# Substitutions in a nanobody directed at a DDE-type integrase/transposase/recombinase

The target was a DDE-type integrase/transposase/recombinase from the Terrabacteria group, or possibly one domain of it. The binder was a nanobody of 118 residues.

Target sequence: MKGAAQADLVDRHFRRFRTDQLWVADFTYVWTWSGWVYVAFVFDAYSRRVLGWRAATSMATPLVLDCLEMALFARRREGATGFAGLTHHTDAGSVYTSIAFTERLADEHIDPSVGSVGDAYDNSLAESQIGLYKSELIHLEGPWRDVAHVEAATAEWVS

Starting nanobody sequence: QVQLVEYGGGSVQAGGYLRLSCVASGSVSRINVAGWYRQAPGKERELVASIDDDGDIYYADSVKGRFTISRDNAKNTVYLQMNSLKPEDTAVYYCAAIFEDDLEEQYWGQGTQVTVSS

Here is the predicted structure of the unmutated complex.
């Protein structure tokens, strides 16, 4: 049943992915006249939506916390009642492993995942979405003055 | 103590070329993202070019086709090749970078003067 094995692989992908099963977080840099602005995103791997984002002038814990809170709020408003079983994945470094961030995930019963080792499809999702952000907005429209300019444009692009 | 030092500035006639380099020194990891700014007297500082960790490059419209940013990760150095220089390119050029082991801090060089005479 060679065709059945192929169909089973496709079927397993559908069964393993749904909303609030895997969130992928990453950040990028936007070059402005005032220096780099950091933009963090959280994407749902199944729906491919931007669930949360935040722009700031410092790559610190509040940036990624605010991004996470936006995602949690959005999903609760849409009817989510809890996040047990959800994995939050990032390749990005120390900010996502800070005590404050990891405790916030634990409060929501979200399982953390950090590193470059993971499902190749899931890792490439964030790269693709950030690539679109850069090509469709950041590199096409500019120059950028500051964080407020980037924030306003990013809000429009996400909607 | 991390330092960025710009080299290669100087005076040149219009139509000439210069190559700037930005060398990271001190106990630093590899450059993650880097860019070149410039500021002419009486003007606001402007971004000239940038290169990120994925190799994505940005150029200001005023320099497209004339300037090229590049990097050498083995030397922890960023370059700006400036061709077809114009008097309006006269400015202090600053290197800026973010390092892989300190993504929370943006580092700036002290700047190098570029003067293009007509």
């Amino acid at each position: 049943m060679k065709g059945a094995a192929q169909a089973d692989l496709v079927d397993r992908h559908f069964r393993r992915f749904r909303t609030d099963q895997l969130w992928v977080a990453d950040f990028t840099y936007v070059w402005t006249w005032s220096g780099w602005v950091y933009v963090a995103f959280v994407f749902d791997a199944y729906s491919r939506r931007v669930l949360g984002w935040r722009a700031a002038t410092s790559m610190a814990t509040p940036l990624v916390l605010d991004c996470l809170e936006m995602a949690l709020f959005a999903r609760r408003r849409e009817g989510a009642t809890g996040f047990a079983g959800l994995t939050h994945h990032t390749d990005a470094g120390s900010v996502y492993t800070s005590i404050a961030f990891t405790e916030r995930l634990a409060d929501e019963h979200i399982d953390p995942s950090v590193g470059s080792v993971g499902d190749a499809y899931d890792n490439s999702l964030a790269e693709s979405q950030i690539g679109l952000y850069k090509s469709e907005l950041i590199h096409l429209e500019g120059p950028w003055r500051d964080v407020a300019h980037v924030e306003a444009a990013t809000a429009e692009w996400v909607s | 103590q991390v330092q960025l030092v710009e080299y290669g500035g100087g005076s040149v006639q219009a139509g000439g070329y210069l190559r700037l380099s930005c060398v990271a020194s001190g106990s630093v990891s590899r450059i993650n993202v880097a860019g070149w700014y410039r500021q002419a007297p009486g003007k606001e500082r402007e971004l000239v070019a940038s290169i990120d960790d994925d190799g994505d490059i940005y150029y200001a419209d005023s320099v497209k086709g004339r300037f090229t940013i590049s990097r050498d990760n083995a030397k922890n150095t960023v370059y700006l090749q400036m061709n077809s220089l114009k008097p309006e390119d006269t400015a202090v050029y600053y290197c800026a970078a973010i390092f892989e082991d300190d993504l929370e801090e943006q580092y700036w060089g002290q700047g190098t003067q570029v003067t293009v005479s007509s």

The target site comprised strand residues F27, T28, Y29, W31, W36 and Y38, loop residues T32 to G35, T57 to A60 and P143, and helical residues K134 and H139. Numbering ran sequentially along each chain, following no antibody convention.

Nothing was measured in the laboratory: all structures and outcomes were computed. Each mutant was compared with the baseline, the best design up to that point.

## S50R and E104R

Together, S50R in CDR2 and E104R in CDR3 were a predicted loss for binding. Both made the nanobody more positive, but neither this mutant nor the starting design could be placed reliably on the target, so no contact explained the result. The starting design remained the baseline.

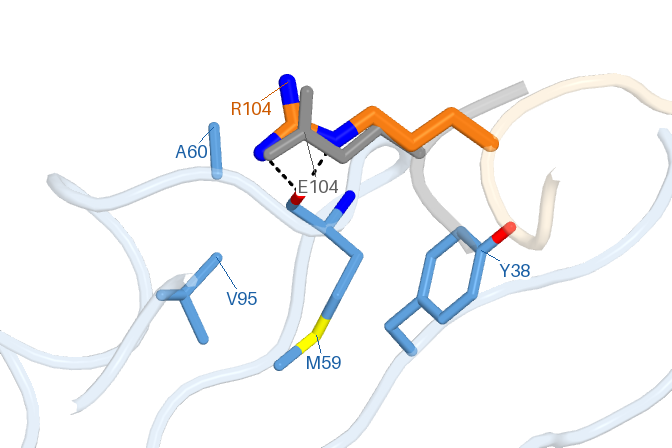
E104R near target Y38, M59, A60 and V95, with the old side chain gray, the new one orange and target residues blue. The close-ups each come from a single predicted structure, whose polar contacts are dashed; the text counts only contacts that most of the models share.

## N32L, V33W, A97M and E104F

Under N32L, V33W, A97M and E104F, predicted affinity went down. The added hydrophobic bulk in CDR1 and CDR3 left the binding mode unresolved, and the substitutions were discarded.

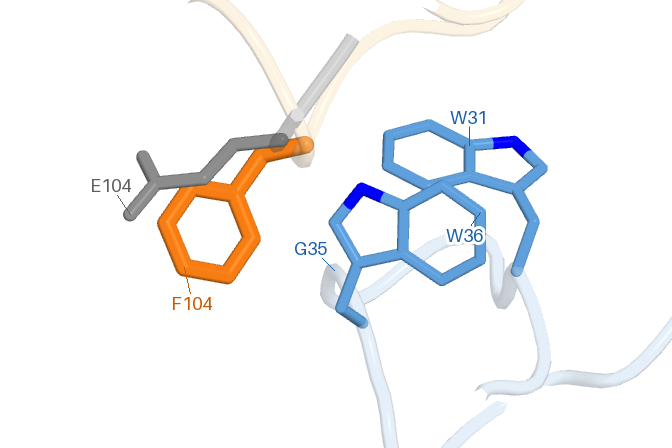
E104F near target W31, G35 and W36, with the old binder laid onto the new pose.

## A34G and E104R

In terms of predicted binding, A34G with E104R was an improvement over the baseline. A defined complex emerged, with G34 in CDR1 grazing target W36 and R104 in CDR3 lying against target M59. Removing a methyl group may have made room for the target's indole ring, although neither substitution was tested alone. Both were carried forward.

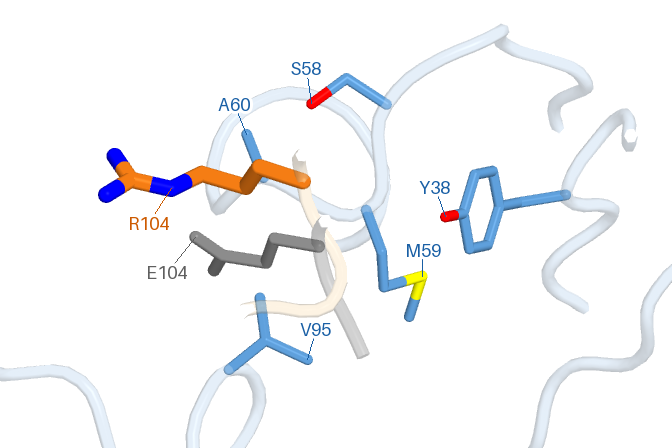
E104R beside target Y38, S58, M59 and A60.

## G34H, D52N, Y58E and A97H

Computed affinity after G34H, D52N, Y58E and A97H stood far below that of the baseline, and no dependable complex remained. In the baseline's CDR2, D52 had formed a salt bridge with target K134 and Y58 had rested on target W31, while G34 and A97 had brushed target W36. The rejected mutant thus removed a paired charge and an aromatic contact, and may also have crowded W36 with histidines.

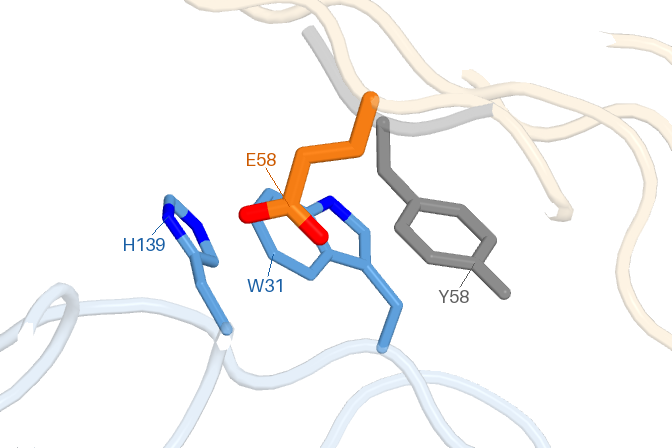
Y58E near target W31 and H139, superposed on the earlier pose.

## D56N and R104Y

Following D56N and R104Y, the target was expected to be bound far worse than by the baseline. D56 in CDR2 had packed against target W31, paired with K134 and hydrogen-bonded to H139, while binder R104 had met target M59. Neutral asparagine could not preserve the salt bridge, a plausible cause, though the mutant's placement was too uncertain to confirm it.

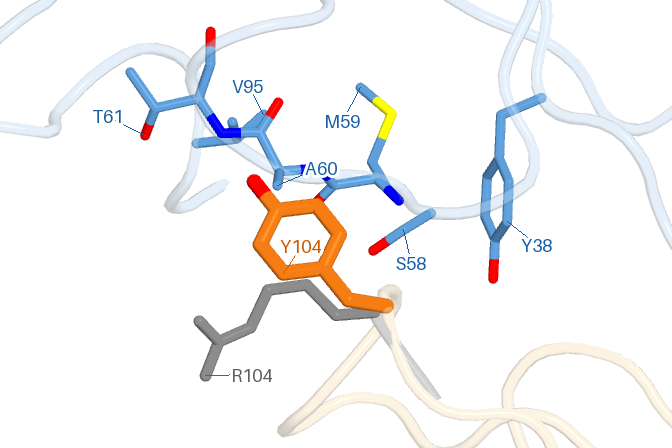
R104Y near target S58, M59 and A60, superposed on the earlier pose.

## D52L, D56T, L103R and R104Y

The binder was altered by D52L, D56T, L103R and R104Y, and its modelled grip was thereby loosened. Positions 52 and 56 gave up their salt bridges to target K134, leaving L52 against target W31 and T56 against target H139. In CDR3, R103 kept the leucine's contact with target F27 but lost its packing on M59 and its backbone hydrogen bond to Y38. Binder S50 also parted from target W31.

In return, binder D54 paired with target K134, and Y104 packed against target M59 and V95 and hydrogen-bonded to S94. These gains apparently fell short, and the baseline stood.

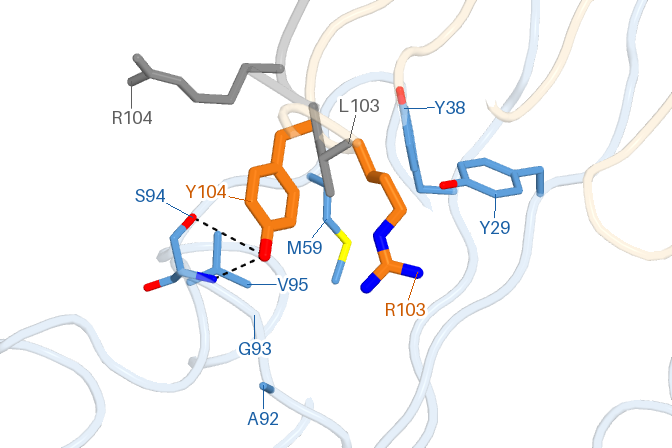
R104Y and L103R among target Y38, M59, S94 and V95.

## D53F and A96F

D53F with A96F was a large predicted loss for binding. D53 in CDR2 had only skimmed target Y29, whereas the small A96 in CDR3 already sat against target W36. A phenyl ring there probably lacked room, but the mutant yielded no trustworthy complex to inspect.

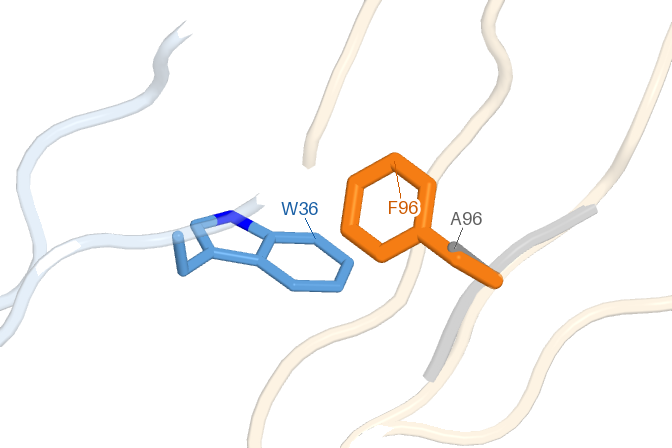
A96F beside target W36, superposed on the earlier pose.

## G34Y and D56Q

Under G34Y and D56Q, predicted affinity fell sharply, and the binding mode became uncertain. Tyrosine put a large ring where glycine had bordered target W36, and glutamine removed the charge with which D56 had engaged target K134. Either could have been responsible.

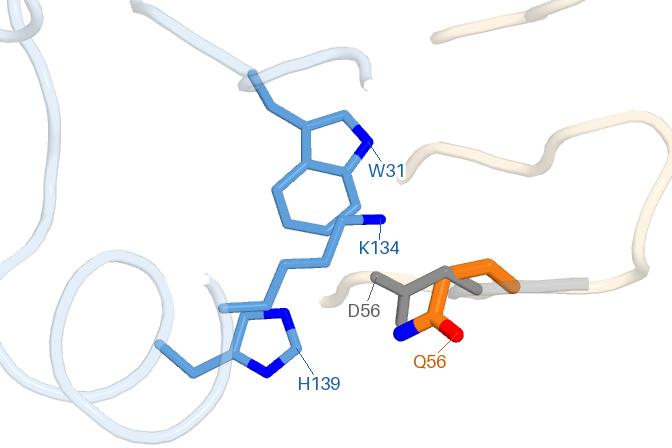
D56Q near target W31, K134 and H139, superposed on the earlier pose.

## V33L, A96I, I98V and R104E

For modelled binding, V33L, A96I, I98V and R104E were a step forward from the baseline. L33 in CDR1 preserved the valine's packing against target Y29 and W36. I96 only grazed W36, and V98 kept a light touch on Y29 where isoleucine had packed against Y29, W36 and Y38. The restored E104 lay on target A60 instead of M59.

The nanobody also shifted. Framework Y37 traded its contacts with target T32 and W33 for a hydrogen bond to W36. Binder L47 and S50 came to rest on that same tryptophan, S50 leaving target W31. This reseating may have outweighed the thinner CDR3 packing. All four substitutions entered the baseline.

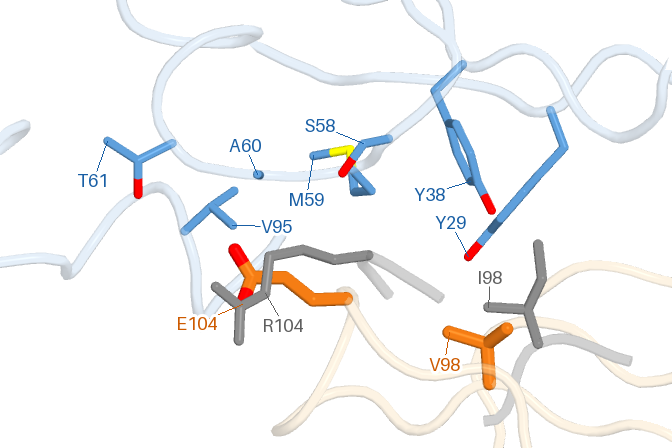
R104E and I98V near target Y29, Y38, M59 and A60.

## S50D, D52M, D102Q and E104I

Predicted affinity after S50D, D52M, D102Q and E104I stood far below that of the baseline. Binder S50, D52 and E104 had packed against target W36, Y29 and A60, respectively, and D102 had scarcely reached S94. Burying a carboxylate beside W36 may have been costly, but without a reliable complex the cause stayed open.

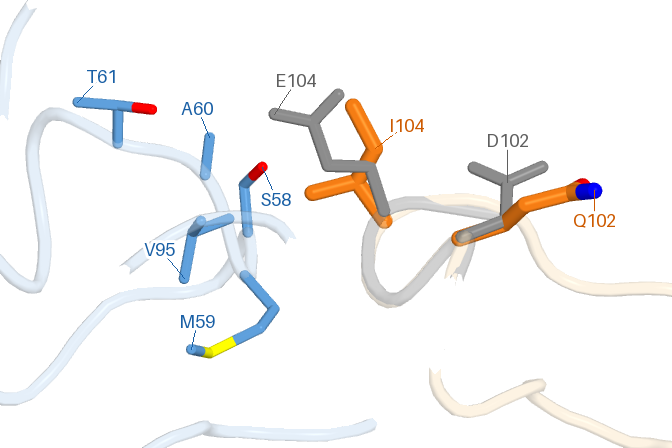
E104I and D102Q near target S58, M59, A60 and V95, superposed on the earlier pose.

## N32I, L33N, I96A and F99L

Following N32I, L33N, I96A and F99L, the target was expected to be bound better than by the baseline. The restored A96 packed against target W36, which isoleucine had only brushed, and N33 maintained the contacts with target Y29 and W36. I32 lost the asparagine's hydrogen bond to Y29 and most of its packing, while position 99 had no persistent contact before or after.

The pose moved again. Binder Y37 left target W31 and W36 to lie on W33 and hydrogen-bond to the backbone of T32 and G35, and binder L47 lost W36. Alanine may have let the framework settle against this loop, but no substitution was isolated. The mutant became the baseline.

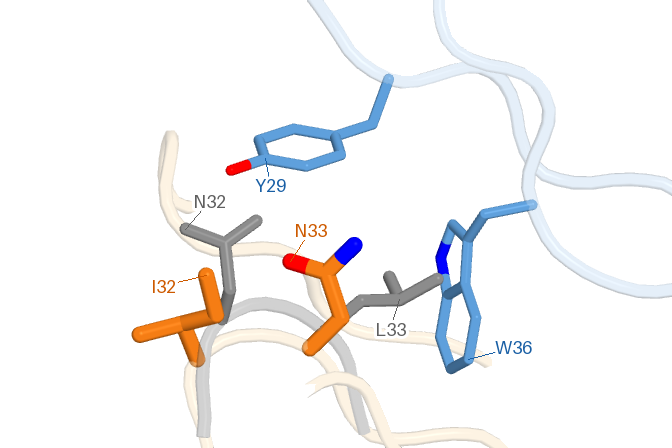
L33N and N32I beside target Y29 and W36, with the old binder laid onto the new pose.

## N33I and Y58I

N33I and Y58I greatly loosened the binder's modelled grip. I33 still met target Y29 and W36, and I58 still met W31. The losses lay elsewhere: binder Y37 lost its hydrogen bond to the target G35 backbone, L47 its packing on target W33, and D53 its packing on target Y29. The β-branched side chains may have disturbed the seating of their neighbours, and neither was kept.

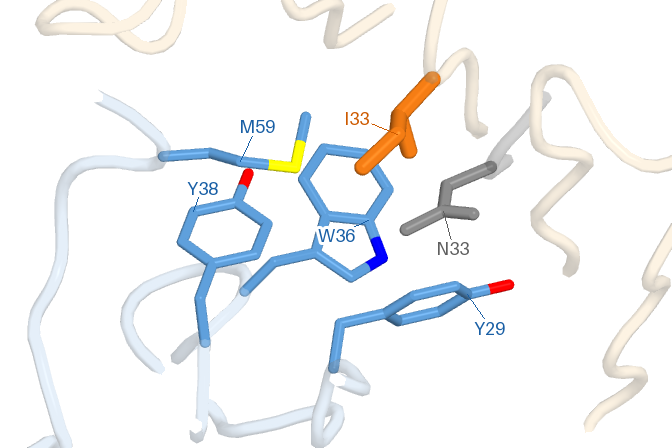
N33I among target Y29, W36, Y38 and M59.

## N33H, D56G, I57Y and Q106E

N33H, D56G, I57Y and Q106E amounted to a large predicted loss for binding, with no well-defined complex. Glycine deleted the side chain that had engaged target W31, K134 and H139. Q106 in CDR3 had packed on target W36 and hydrogen-bonded to the backbone of W36 and T57, and glutamate lacked its amide donor. Larger rings at binder positions 33, against W36, and 57, just touching H139, may have added strain.

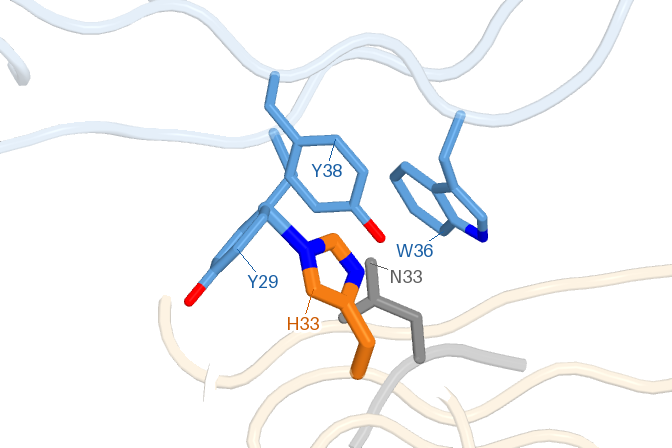
N33H beside target Y29, W36 and Y38.

## N33F, S50Y, D56H and A96Y

Under N33F, S50Y, D56H and A96Y, computed affinity dropped steeply, and the nanobody could not be positioned reliably. Binder N33, S50 and A96 had all bordered target W36, so the new rings probably overfilled that space. Histidine also removed a negative charge facing target K134.

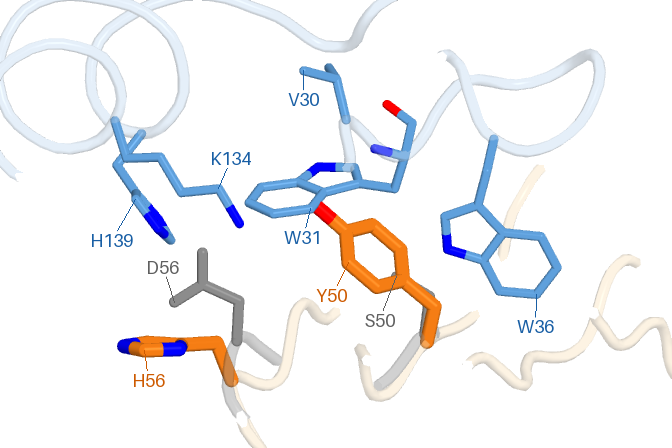
D56H and S50Y near target W31, W36, K134 and H139, superposed on the earlier pose.

## I32Y, A96F, V98G and Q106N

In terms of predicted binding, I32Y, A96F, V98G and Q106N were a long step backward from the baseline. Binder I32 had grazed target Y29, while A96, V98 and Q106 had packed against W36. Phenylalanine plausibly crowded that ring, glycine withdrew support, and asparagine may have been too short to reach the target backbone. No credible complex was available to distinguish these effects.

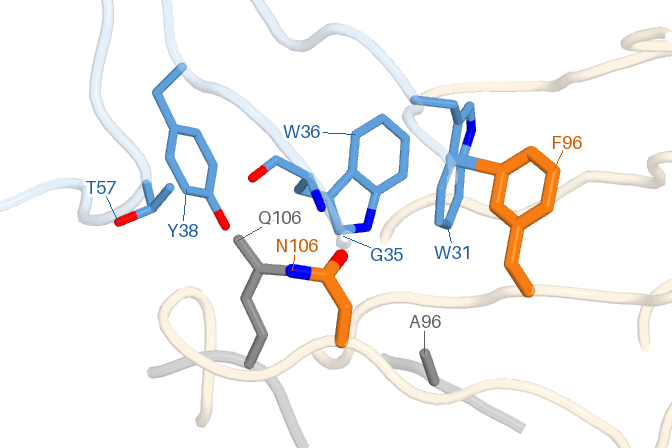
Q106N and A96F near target G35, W36, Y38 and T57.

## The final design and what the predictions favored

The best design was the mutant made by N32I, L33N, I96A and F99L. It differed from the start by N32I, V33N, A34G, I98V and F99L, and was predicted to bind far better, through a confidently modelled interface.

Final nanobody sequence: QVQLVEYGGGSVQAGGYLRLSCVASGSVSRIINGGWYRQAPGKERELVASIDDDGDIYYADSVKGRFTISRDNAKNTVYLQMNSLKPEDTAVYYCAAVLEDDLEEQYWGQGTQVTVSS

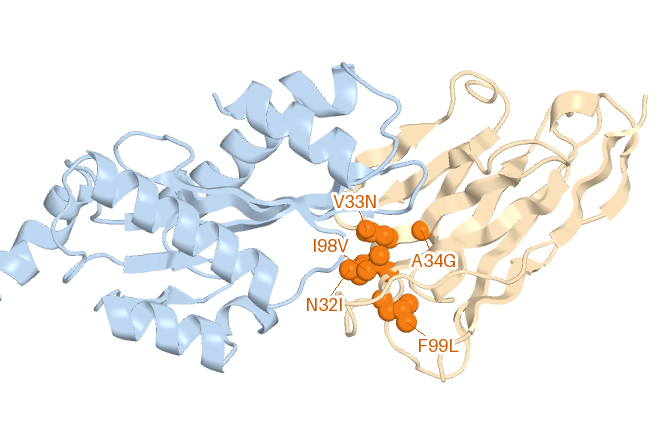
The final complex, with the target pale blue, the binder pale orange and side chains differing from the start as orange spheres.

Because substitutions always came in groups, preferences at single positions remained inferences. Around target W36, the predictions favored compact binder residues: N33, G34, A96 and V98. Facing target K134, they favored aspartates at 52, 54 and 56. Binder Y37, L47 and Y58 supplied aromatic or aliphatic surfaces for target W31 and W33, and framework W108 covered G35. In CDR3, L103 and E104 packed on target M59 and A60 and made backbone hydrogen bonds, while the Q106 amide reached the target backbone.

The predictions disfavored every mutant that put an aromatic ring at binder position 33, 34 or 96, or replaced S50, D52, D56, Y58 or Q106. Overall, they favored a binder that left room for the target's W36, packed against its neighbouring rings and met K134 with negative charge.